The target is a HIRAN domain-containing protein from Pseudomonadota.

Target sequence: MTDVSDRDEKPGRAAIVAGTGHKNENGASRARLIQRHCRKDMEIQLRREPSNPYDSNAISVWMPVPRFLFWGTKHVQIGYIKSRRAKSLAPVMDKGVKVEAFVHSFWAPDDLLIPRVSLSLYY

Starting binder sequence: SMSDEELVEEFRKRMNEAQEESDDVDELKSFKERFEEIASGASGETGAEMRRILKQFEQFIEFMEQ

The two are predicted to dock like this:
Amino acid sequence: MTDVSDRDEKPGRAAIVAGTGHKNENGASRARLIQRHCRKDMEIQLRREPSNPYDSNAISVWMPVPRFLFWGTKHVQIGYIKSRRAKSLAPVMDKGVKVEAFVHSFWAPDDLLIPRVSLSLYY
Amino acid sequence: SMSDEELVEEFRKRMNEAQEESDDVDELKSFKERFEEIASGASGETGAEMRRILKQFEQFIEFMEQ
Repeated sequence: MTDVSDRDEKPGRAAIVAGTGHKNENGASRARLIQRHCRKDMEIQLRREPSNPYDSNAISVWMPVPRFLFWGTKHVQIGYIKSRRAKSLAPVMDKGVKVEAFVHSFWAPDDLLIPRVSLSLYY
Repeated sequence: SMSDEELVEEFRKRMNEAQEESDDVDELKSFKERFEEIASGASGETGAEMRRILKQFEQFIEFMEQ
């Protein structure tokens, strides 16, 4: 008899993705990428940008997407960790703490407003 | 003076800014009330488009309440 009721469950820490309405440098729309590919529980890659000229706490948010001509995936940027959370999270990442990130929920409308992506962070 | 298209685009920009800045359902509802006042002052196609954007913002608030 397996008893799973004693497992230690900790909720993830919330983080909001900013900049989901912008285009990437290659012209790709972040909103369209989110609309097409984002899913609950999808693993998200966080990348520290300590040299970002606008915010030394910057943490970019990258989502896996399928490749068209080859099997496998690639990562595309969908935004940045919102600045309030980035201020507290960047020092943690700079100390070498591994931060795992997963899509908690998202809202991706067809056209009028920009999407919202919420992440659960574990560290 | 702004054209009707420019008024709708400014309305949308302000709603996106409000959506992106807030994590608080009560604050979002307060923003919605202010946007409704703006939309009530618009008529014709301008008002209709503002109300379509407002309906989407209501859907966002509903999403946040889950």

All structures and effects described here are computed predictions, and none has been measured in a laboratory.

The first step introduces p.Glu21His and p.Arg52Leu into the starting binder, the initial reference. Glu21, in helix 1, grazes target Lys82, and Arg52, in helix 3, grazes target Leu112. What the pair produces is much weaker predicted binding. The variant has no reliable pose. Both mutations remove a charge, but the faint original contacts do not explain the loss.

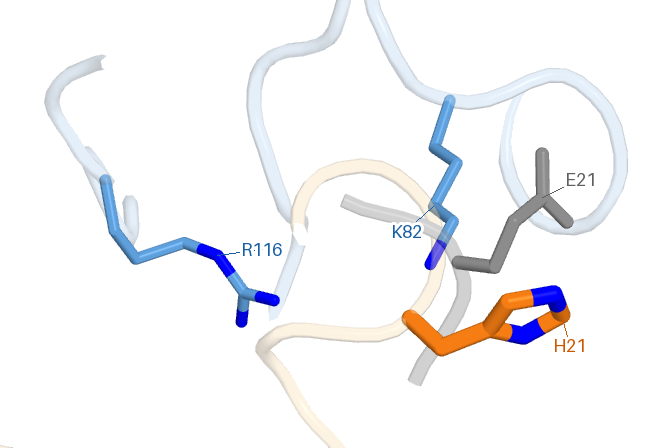
The p.Glu21His variant is overlaid on the reference pose near target Lys82 and Arg116, with the old side chain gray, the new one orange and target residues blue. Dashes in these pictures mark polar contacts in a single prediction; a bond that most other predictions lack is treated as absent in the text.

Next come p.Gln19Arg and p.Phe63Lys. Gln19, in helix 1, hydrogen-bonds to the backbone of target Ile114 and, through its own backbone, to target Arg116. Phe63, in helix 3, lies against the target strand Ser105, Phe106 and Trp107. Given these mutations, the binder is expected to bind far worse. No dependable complex emerges, perhaps because an aromatic contact is lost and positive charges arrive near Arg116.

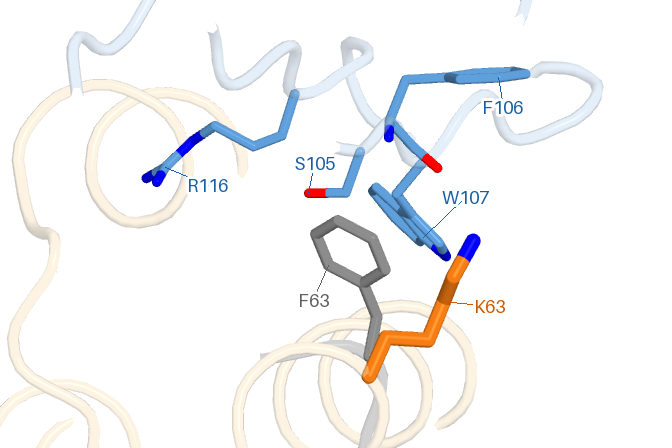
The p.Phe63Lys variant is overlaid on the reference pose beside target Ser105, Phe106, Trp107 and Arg116.

The following step pairs p.Gln59Ser with p.Phe63Tyr in helix 3. Gln59 only brushes target Trp107, while Phe63 covers that strand. Modelled with the target, this variant is seemingly a stronger binder, and it becomes the reference. Ser59 hydrogen-bonds to Trp107. Tyr63 keeps the ring's packing, extends it to target Arg116 and hydrogen-bonds to target Ser105. Either new hydroxyl, or both, may contribute.

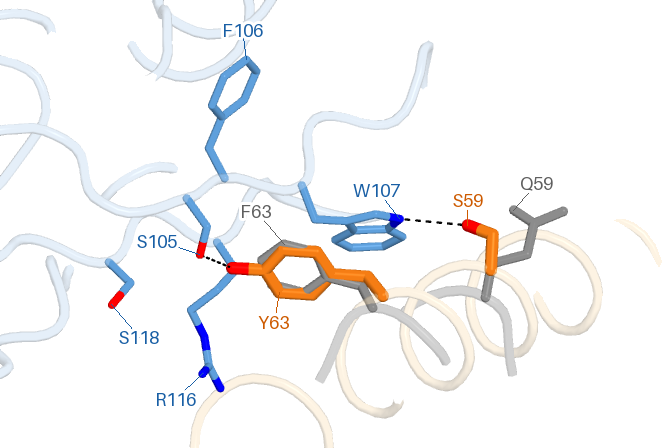
Mutations p.Phe63Tyr and p.Gln59Ser are shown with target Ser105, Phe106, Trp107, Arg116 and Ser118.

The mutation p.Ile53Met alters a helix 3 residue that rests on target Leu112 and Leu113. If you make it in this reference, predicted binding falls sharply. The model cannot place the variant with confidence. Methionine is also hydrophobic, so its longer, unbranched shape may be the difficulty in these surroundings.

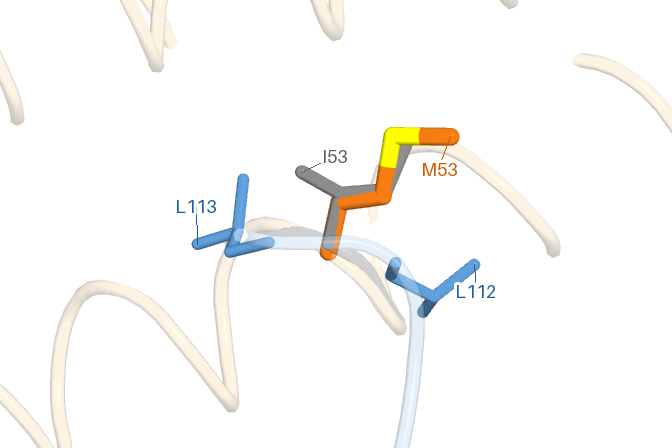
The p.Ile53Met variant is overlaid on the reference pose at target Leu112 and Leu113.

Another step combines p.Ile53Met, at the same leucine contact, with p.Gly41Lys, at a helix 2 position with no lasting target contact. Following both, the binder is predicted to bind much less tightly than the reference. The pose is again uncertain. Methionine alone does this too, so Lys41 evidently offers no rescue.

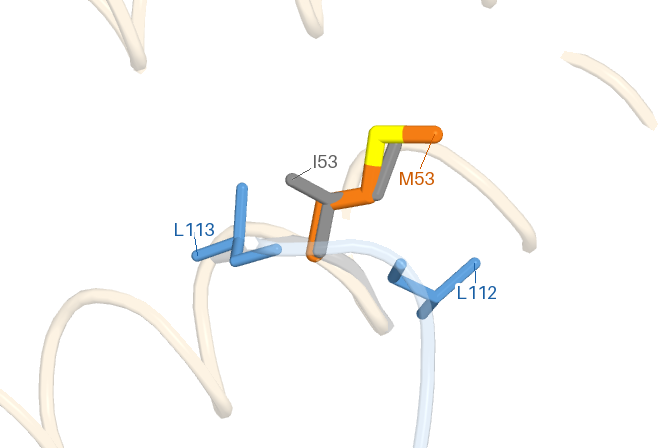
Mutation p.Ile53Met, from the double variant, is overlaid on the reference pose at target Leu112 and Leu113.

With p.Gln19Ile, the binder gives up the side chain that hydrogen-bonds to the backbone of target Ile114. What this produces is tighter predicted binding, and the mutation is carried forward. Ile19 nestles against target Trp107, Leu113 and Ile114 and keeps its backbone bond to Arg116. Elsewhere, binder Glu21 gains a salt bridge to target Lys82, while binder Gln56 loses a hydrogen bond to target Asp111. Filling this hydrophobic patch appears to be worth more than the polar contact it replaces.

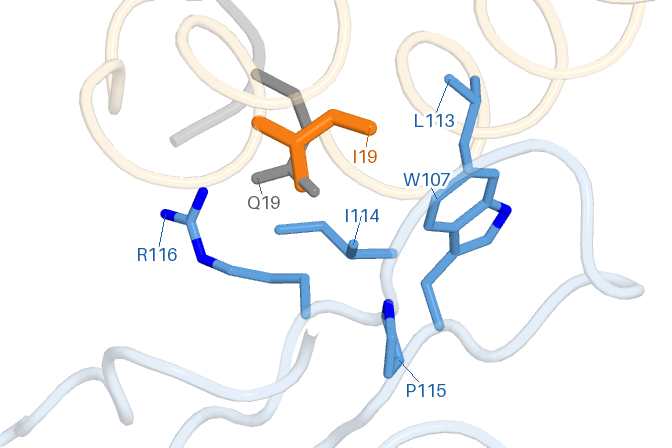
Mutation p.Gln19Ile is shown among target Trp107, Leu113, Ile114, Pro115 and Arg116.

Now p.Arg12Ser and p.Gln56Gly are made together. Arg12, in helix 1, hydrogen-bonds to the backbone of target Leu112. Gln56, in helix 3, lies against target Leu112 and Leu113 and bonds to the latter's backbone. Given this pair, the binder will likely bind far worse. Ser12 still touches Leu112, but Gly56 only skims the target. Binder Asn16 gains a bond to the Leu112 backbone, yet the Glu21 salt bridge and binder Phe57's contact with Leu113 disappear. The grip on the target loop probably loosens, and glycine may also destabilize the helix.

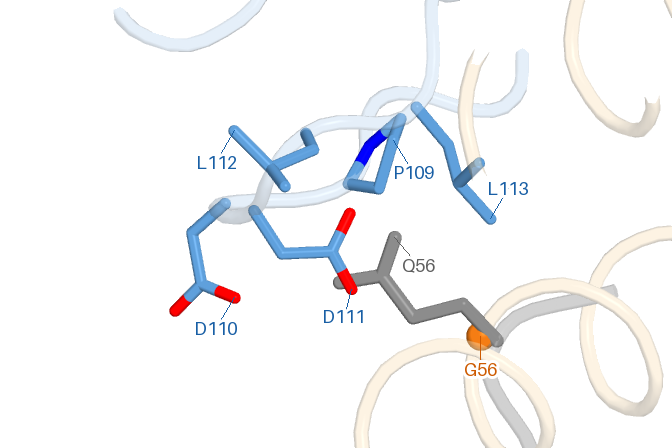
Mutation p.Gln56Gly is shown beside the target loop from Pro109 to Leu113.

The next mutations are p.Arg12Lys and p.Glu49Ser. Arg12 makes the bond just described, and Glu49, in helix 3, has only marginal contact with target Leu112. The modelled variant is seemingly no different as a binder, so the reference stays. Lys12 packs against Leu112 without the bond, Ser49 makes no steady contact, and binder Gln56 gains a bond to the backbone of target Asp111. Arg12's bond thus looks dispensable, which hints that Gly56 is the costlier change in the previous step.

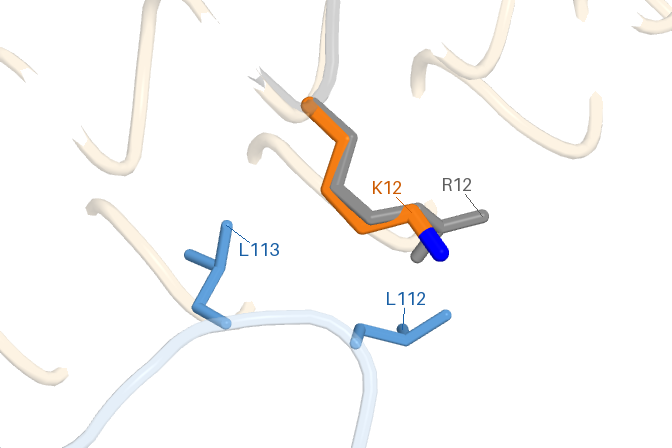
Mutation p.Arg12Lys is shown with target Leu112 and Leu113.

Then come p.Asn16Ala and p.Ser22Thr. Asn16, in helix 1, touches target Leu113 and Ile114 and hydrogen-bonds to the Ile114 backbone. Ser22, in the following loop, bonds through its backbone to target Arg116. If you make both, predicted binding drops steeply. Ala16 retains only the Ile114 packing, Thr22 hardly reaches Arg116, and the binder's Glu21 salt bridge and Phe57 contact vanish. Losing hydrogen bonds at both positions is a plausible cause, though their shares are unknown.

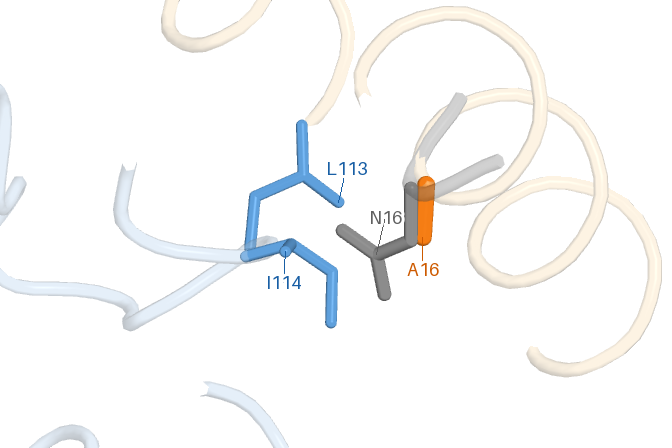
Mutation p.Asn16Ala is shown with target Leu113 and Ile114.

The step after this joins p.Asp23Asn to p.Ile53Met. Loop residue Asp23 forms a salt bridge with target Arg116, and Ile53 now contacts only target Leu113. Following these mutations, the binder is predicted to bind more tightly, and it becomes the reference. Asn23 hydrogen-bonds to Arg116, and Met53 spans both Leu112 and Leu113. Binder Glu20, Gln56 and Ser59 add contacts with target Ala18, Asp111 and Trp107, respectively, while Phe57 loses its packing. Since methionine fares badly earlier, its fit probably depends on Ile19, Asn23 or both.

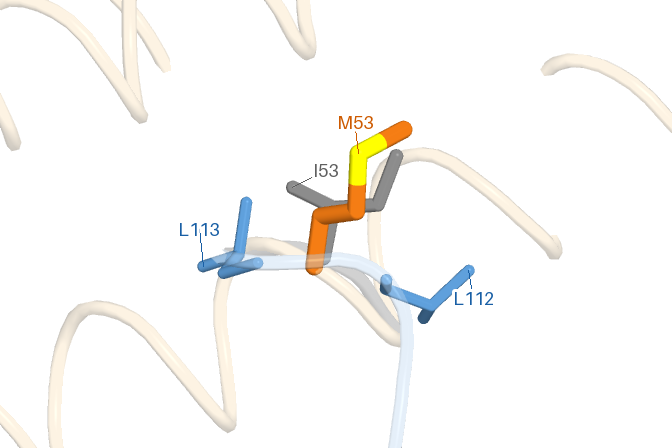
Mutation p.Ile53Met is shown against target Leu112 and Leu113.

Next, p.Ile19Phe accompanies p.Arg52Asn. Ile19 sits against target Trp107 and Leu113, and Arg52 just reaches target Leu112. What these mutations produce is much weaker predicted binding. No trustworthy pose is found. A phenyl ring may be too bulky for the patch, but Arg52 is also replaced in the first step, with a similar result, so its loss may matter too.

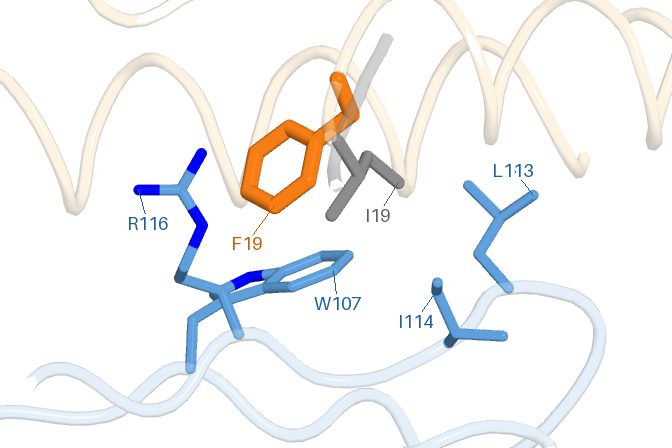
The p.Ile19Phe variant is overlaid on the reference pose near target Trp107, Leu113, Ile114 and Arg116.

A further step tests p.Arg12Leu and p.Phe60Val. Arg12 both touches and hydrogen-bonds to target Leu112, while Phe60, in helix 3, lies against target Trp107 and Arg116. Given these changes, the binder is expected to bind far worse. Its placement becomes uncertain. Valine probably cannot replace a ring that suits both an indole and a guanidinium group, although Leu12 may share the blame.

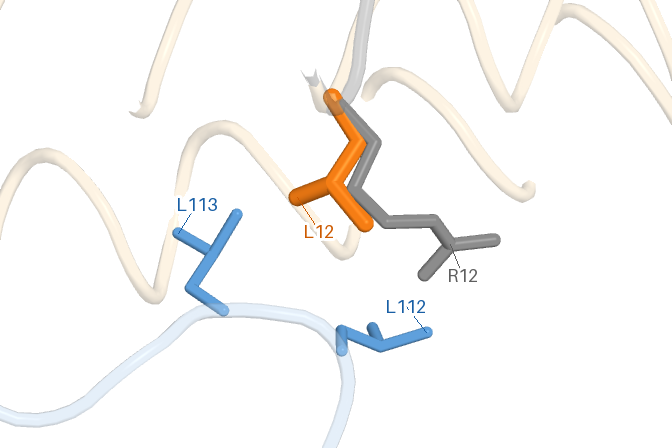
The p.Arg12Leu variant is overlaid on the reference pose at target Leu112 and Leu113.

Mutations p.Gln56Tyr and p.Phe60Ile both fall in helix 3. Gln56 touches target Trp107, Pro109, Leu112 and Leu113 and hydrogen-bonds to Asp111 and Leu113. Phe60 adjoins target Trp107 and Arg116. The modelled variant is seemingly a much weaker binder. It lacks a convincing pose. Tyrosine may crowd the loop and cannot reproduce the amide's bonds, while isoleucine again removes the ring at position 60.

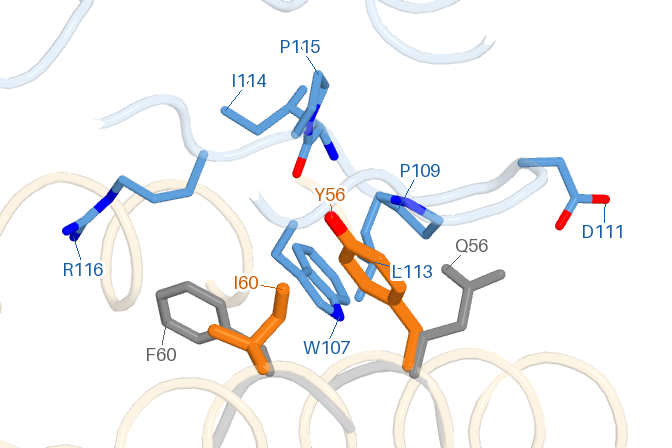
Mutations p.Gln56Tyr and p.Phe60Ile are overlaid on the reference pose near target Trp107, Pro109, Asp111 and Leu113 to Arg116.

The next pair is p.Ser22Ile and p.Glu49Ile. Ser22 bonds to target Arg116 through its backbone, and Glu49 grazes target Leu112. If you make both, predicted binding goes up, and this variant becomes the reference. Ile22 preserves the backbone bond, and Ile49 has no stable target contact. Binder Met64 now meets Arg116, while Glu20 and Ser59 lose their packing on Ala18 and Trp107. These contacts do not clearly explain the gain.

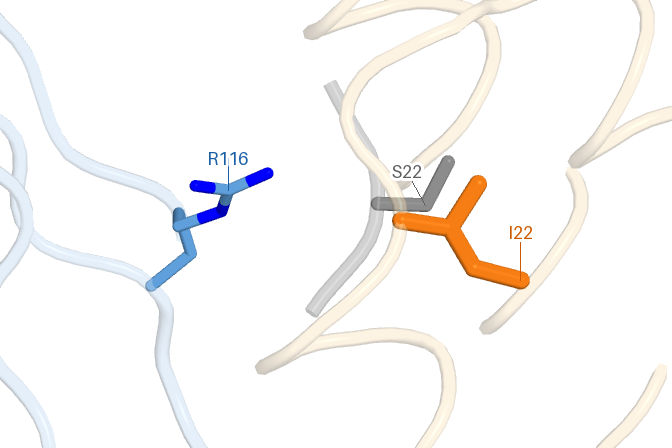
Mutation p.Ser22Ile is shown beside target Arg116.

Another step makes p.Met15Gln and p.Phe57Gln. Met15, in helix 1, rests on target Leu113, which Phe57, in helix 3, only brushes. Following these mutations, the binder is predicted to bind about as tightly as the reference, which is retained. Each glutamine keeps its predecessor's contact. Binder Ile19 gains packing on target Ile114 and Ser59 on Trp107, while Arg12 loses its packing on Leu112. Neither mutated position seems to demand a hydrophobic side chain.

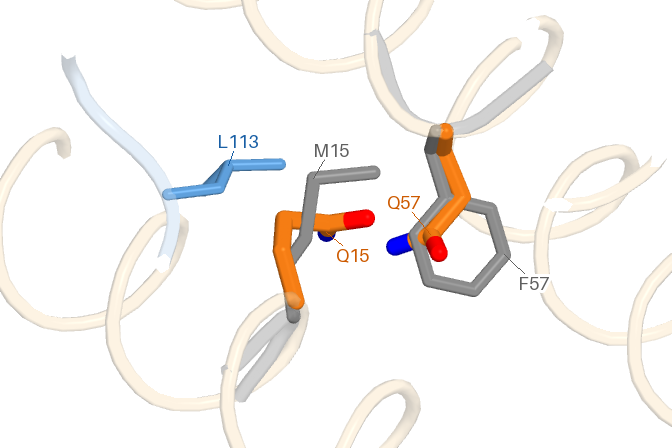
Mutations p.Met15Gln and p.Phe57Gln are shown around target Leu113.

Then p.Asn23Pro is combined with p.Met53Ile. Asn23 hydrogen-bonds to target Arg116, and Met53 covers target Leu112 and Leu113. What the combination produces is weaker predicted binding, so it is set aside. Ile53 still contacts both leucines, but Pro23 makes no lasting contact. Binder Phe57 and Ser59 gain packing, whereas Met15 leaves Leu113, Glu21 loses its salt bridge and Ile22 loses its bond to Arg116. Proline may distort the binder loop, though its effect is not isolated.

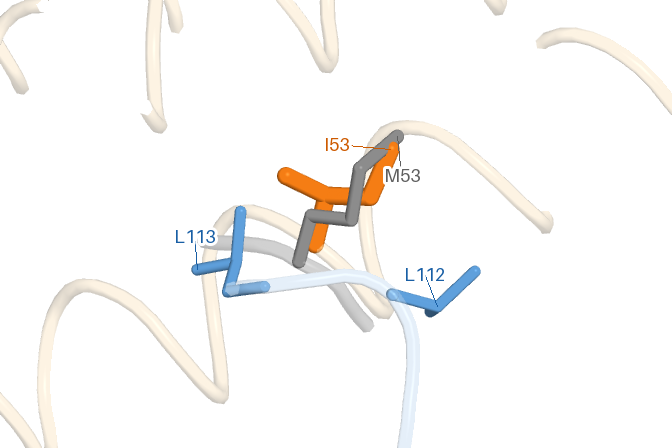
Mutation p.Met53Ile is shown with target Leu112 and Leu113.

The best design carries p.Gln19Ile, p.Ser22Ile, p.Asp23Asn, p.Glu49Ile, p.Ile53Met, p.Gln59Ser and p.Phe63Tyr. It has a confidently modelled interface and is predicted to bind far better than the starting binder.

Final binder sequence: SMSDEELVEEFRKRMNEAIEEINDVDELKSFKERFEEIASGASGETGAIMRRMLKQFESFIEYMEQ

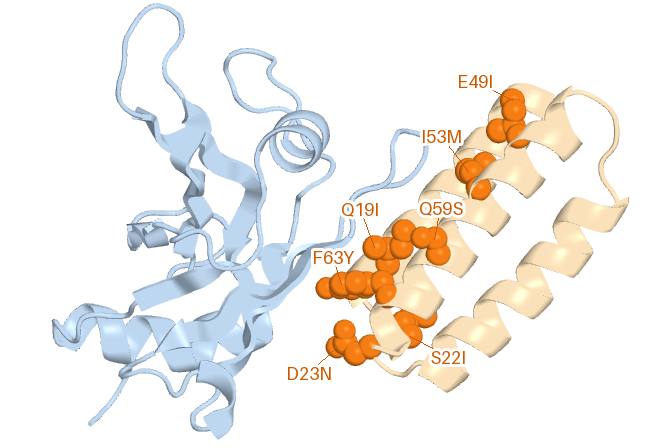
The whole final complex is shown with the target pale blue, the binder pale orange and side chains that differ from the start as orange spheres.

The predictions favor a binder that covers the target's Trp107 and its loop from Leu112 to Ile114 with hydrophobic side chains while hydrogen-bonding to the loop's backbone. The clearest preference is for isoleucine over glutamine at binder position 19. Position 53 packs against the target leucines, with methionine acceptable only in the later background. Amides at binder positions 16 and 56 supply the bonds to the loop, and aromatic rings at 60 and 63 cover Trp107, accompanied by hydroxyls at 59 and 63.

At the edges, the favored design holds target Arg116 with binder Asn23 and the backbones of residues 19 and 22. Binder Glu20 hydrogen-bonds to target Gly19 and Lys82, and binder Glu21 and Arg52 form salt bridges with target Lys82 and Asp111. Binder positions 15, 49 and 57 appear tolerant, and lysine can serve at 12.

Although the evidence comes from paired mutations, the predictions argue against removing the rings at 60 or 63, the amides at 16 or 56, or the charges at 21 or 52. They also disfavor arginine or phenylalanine at 19 and proline at 23.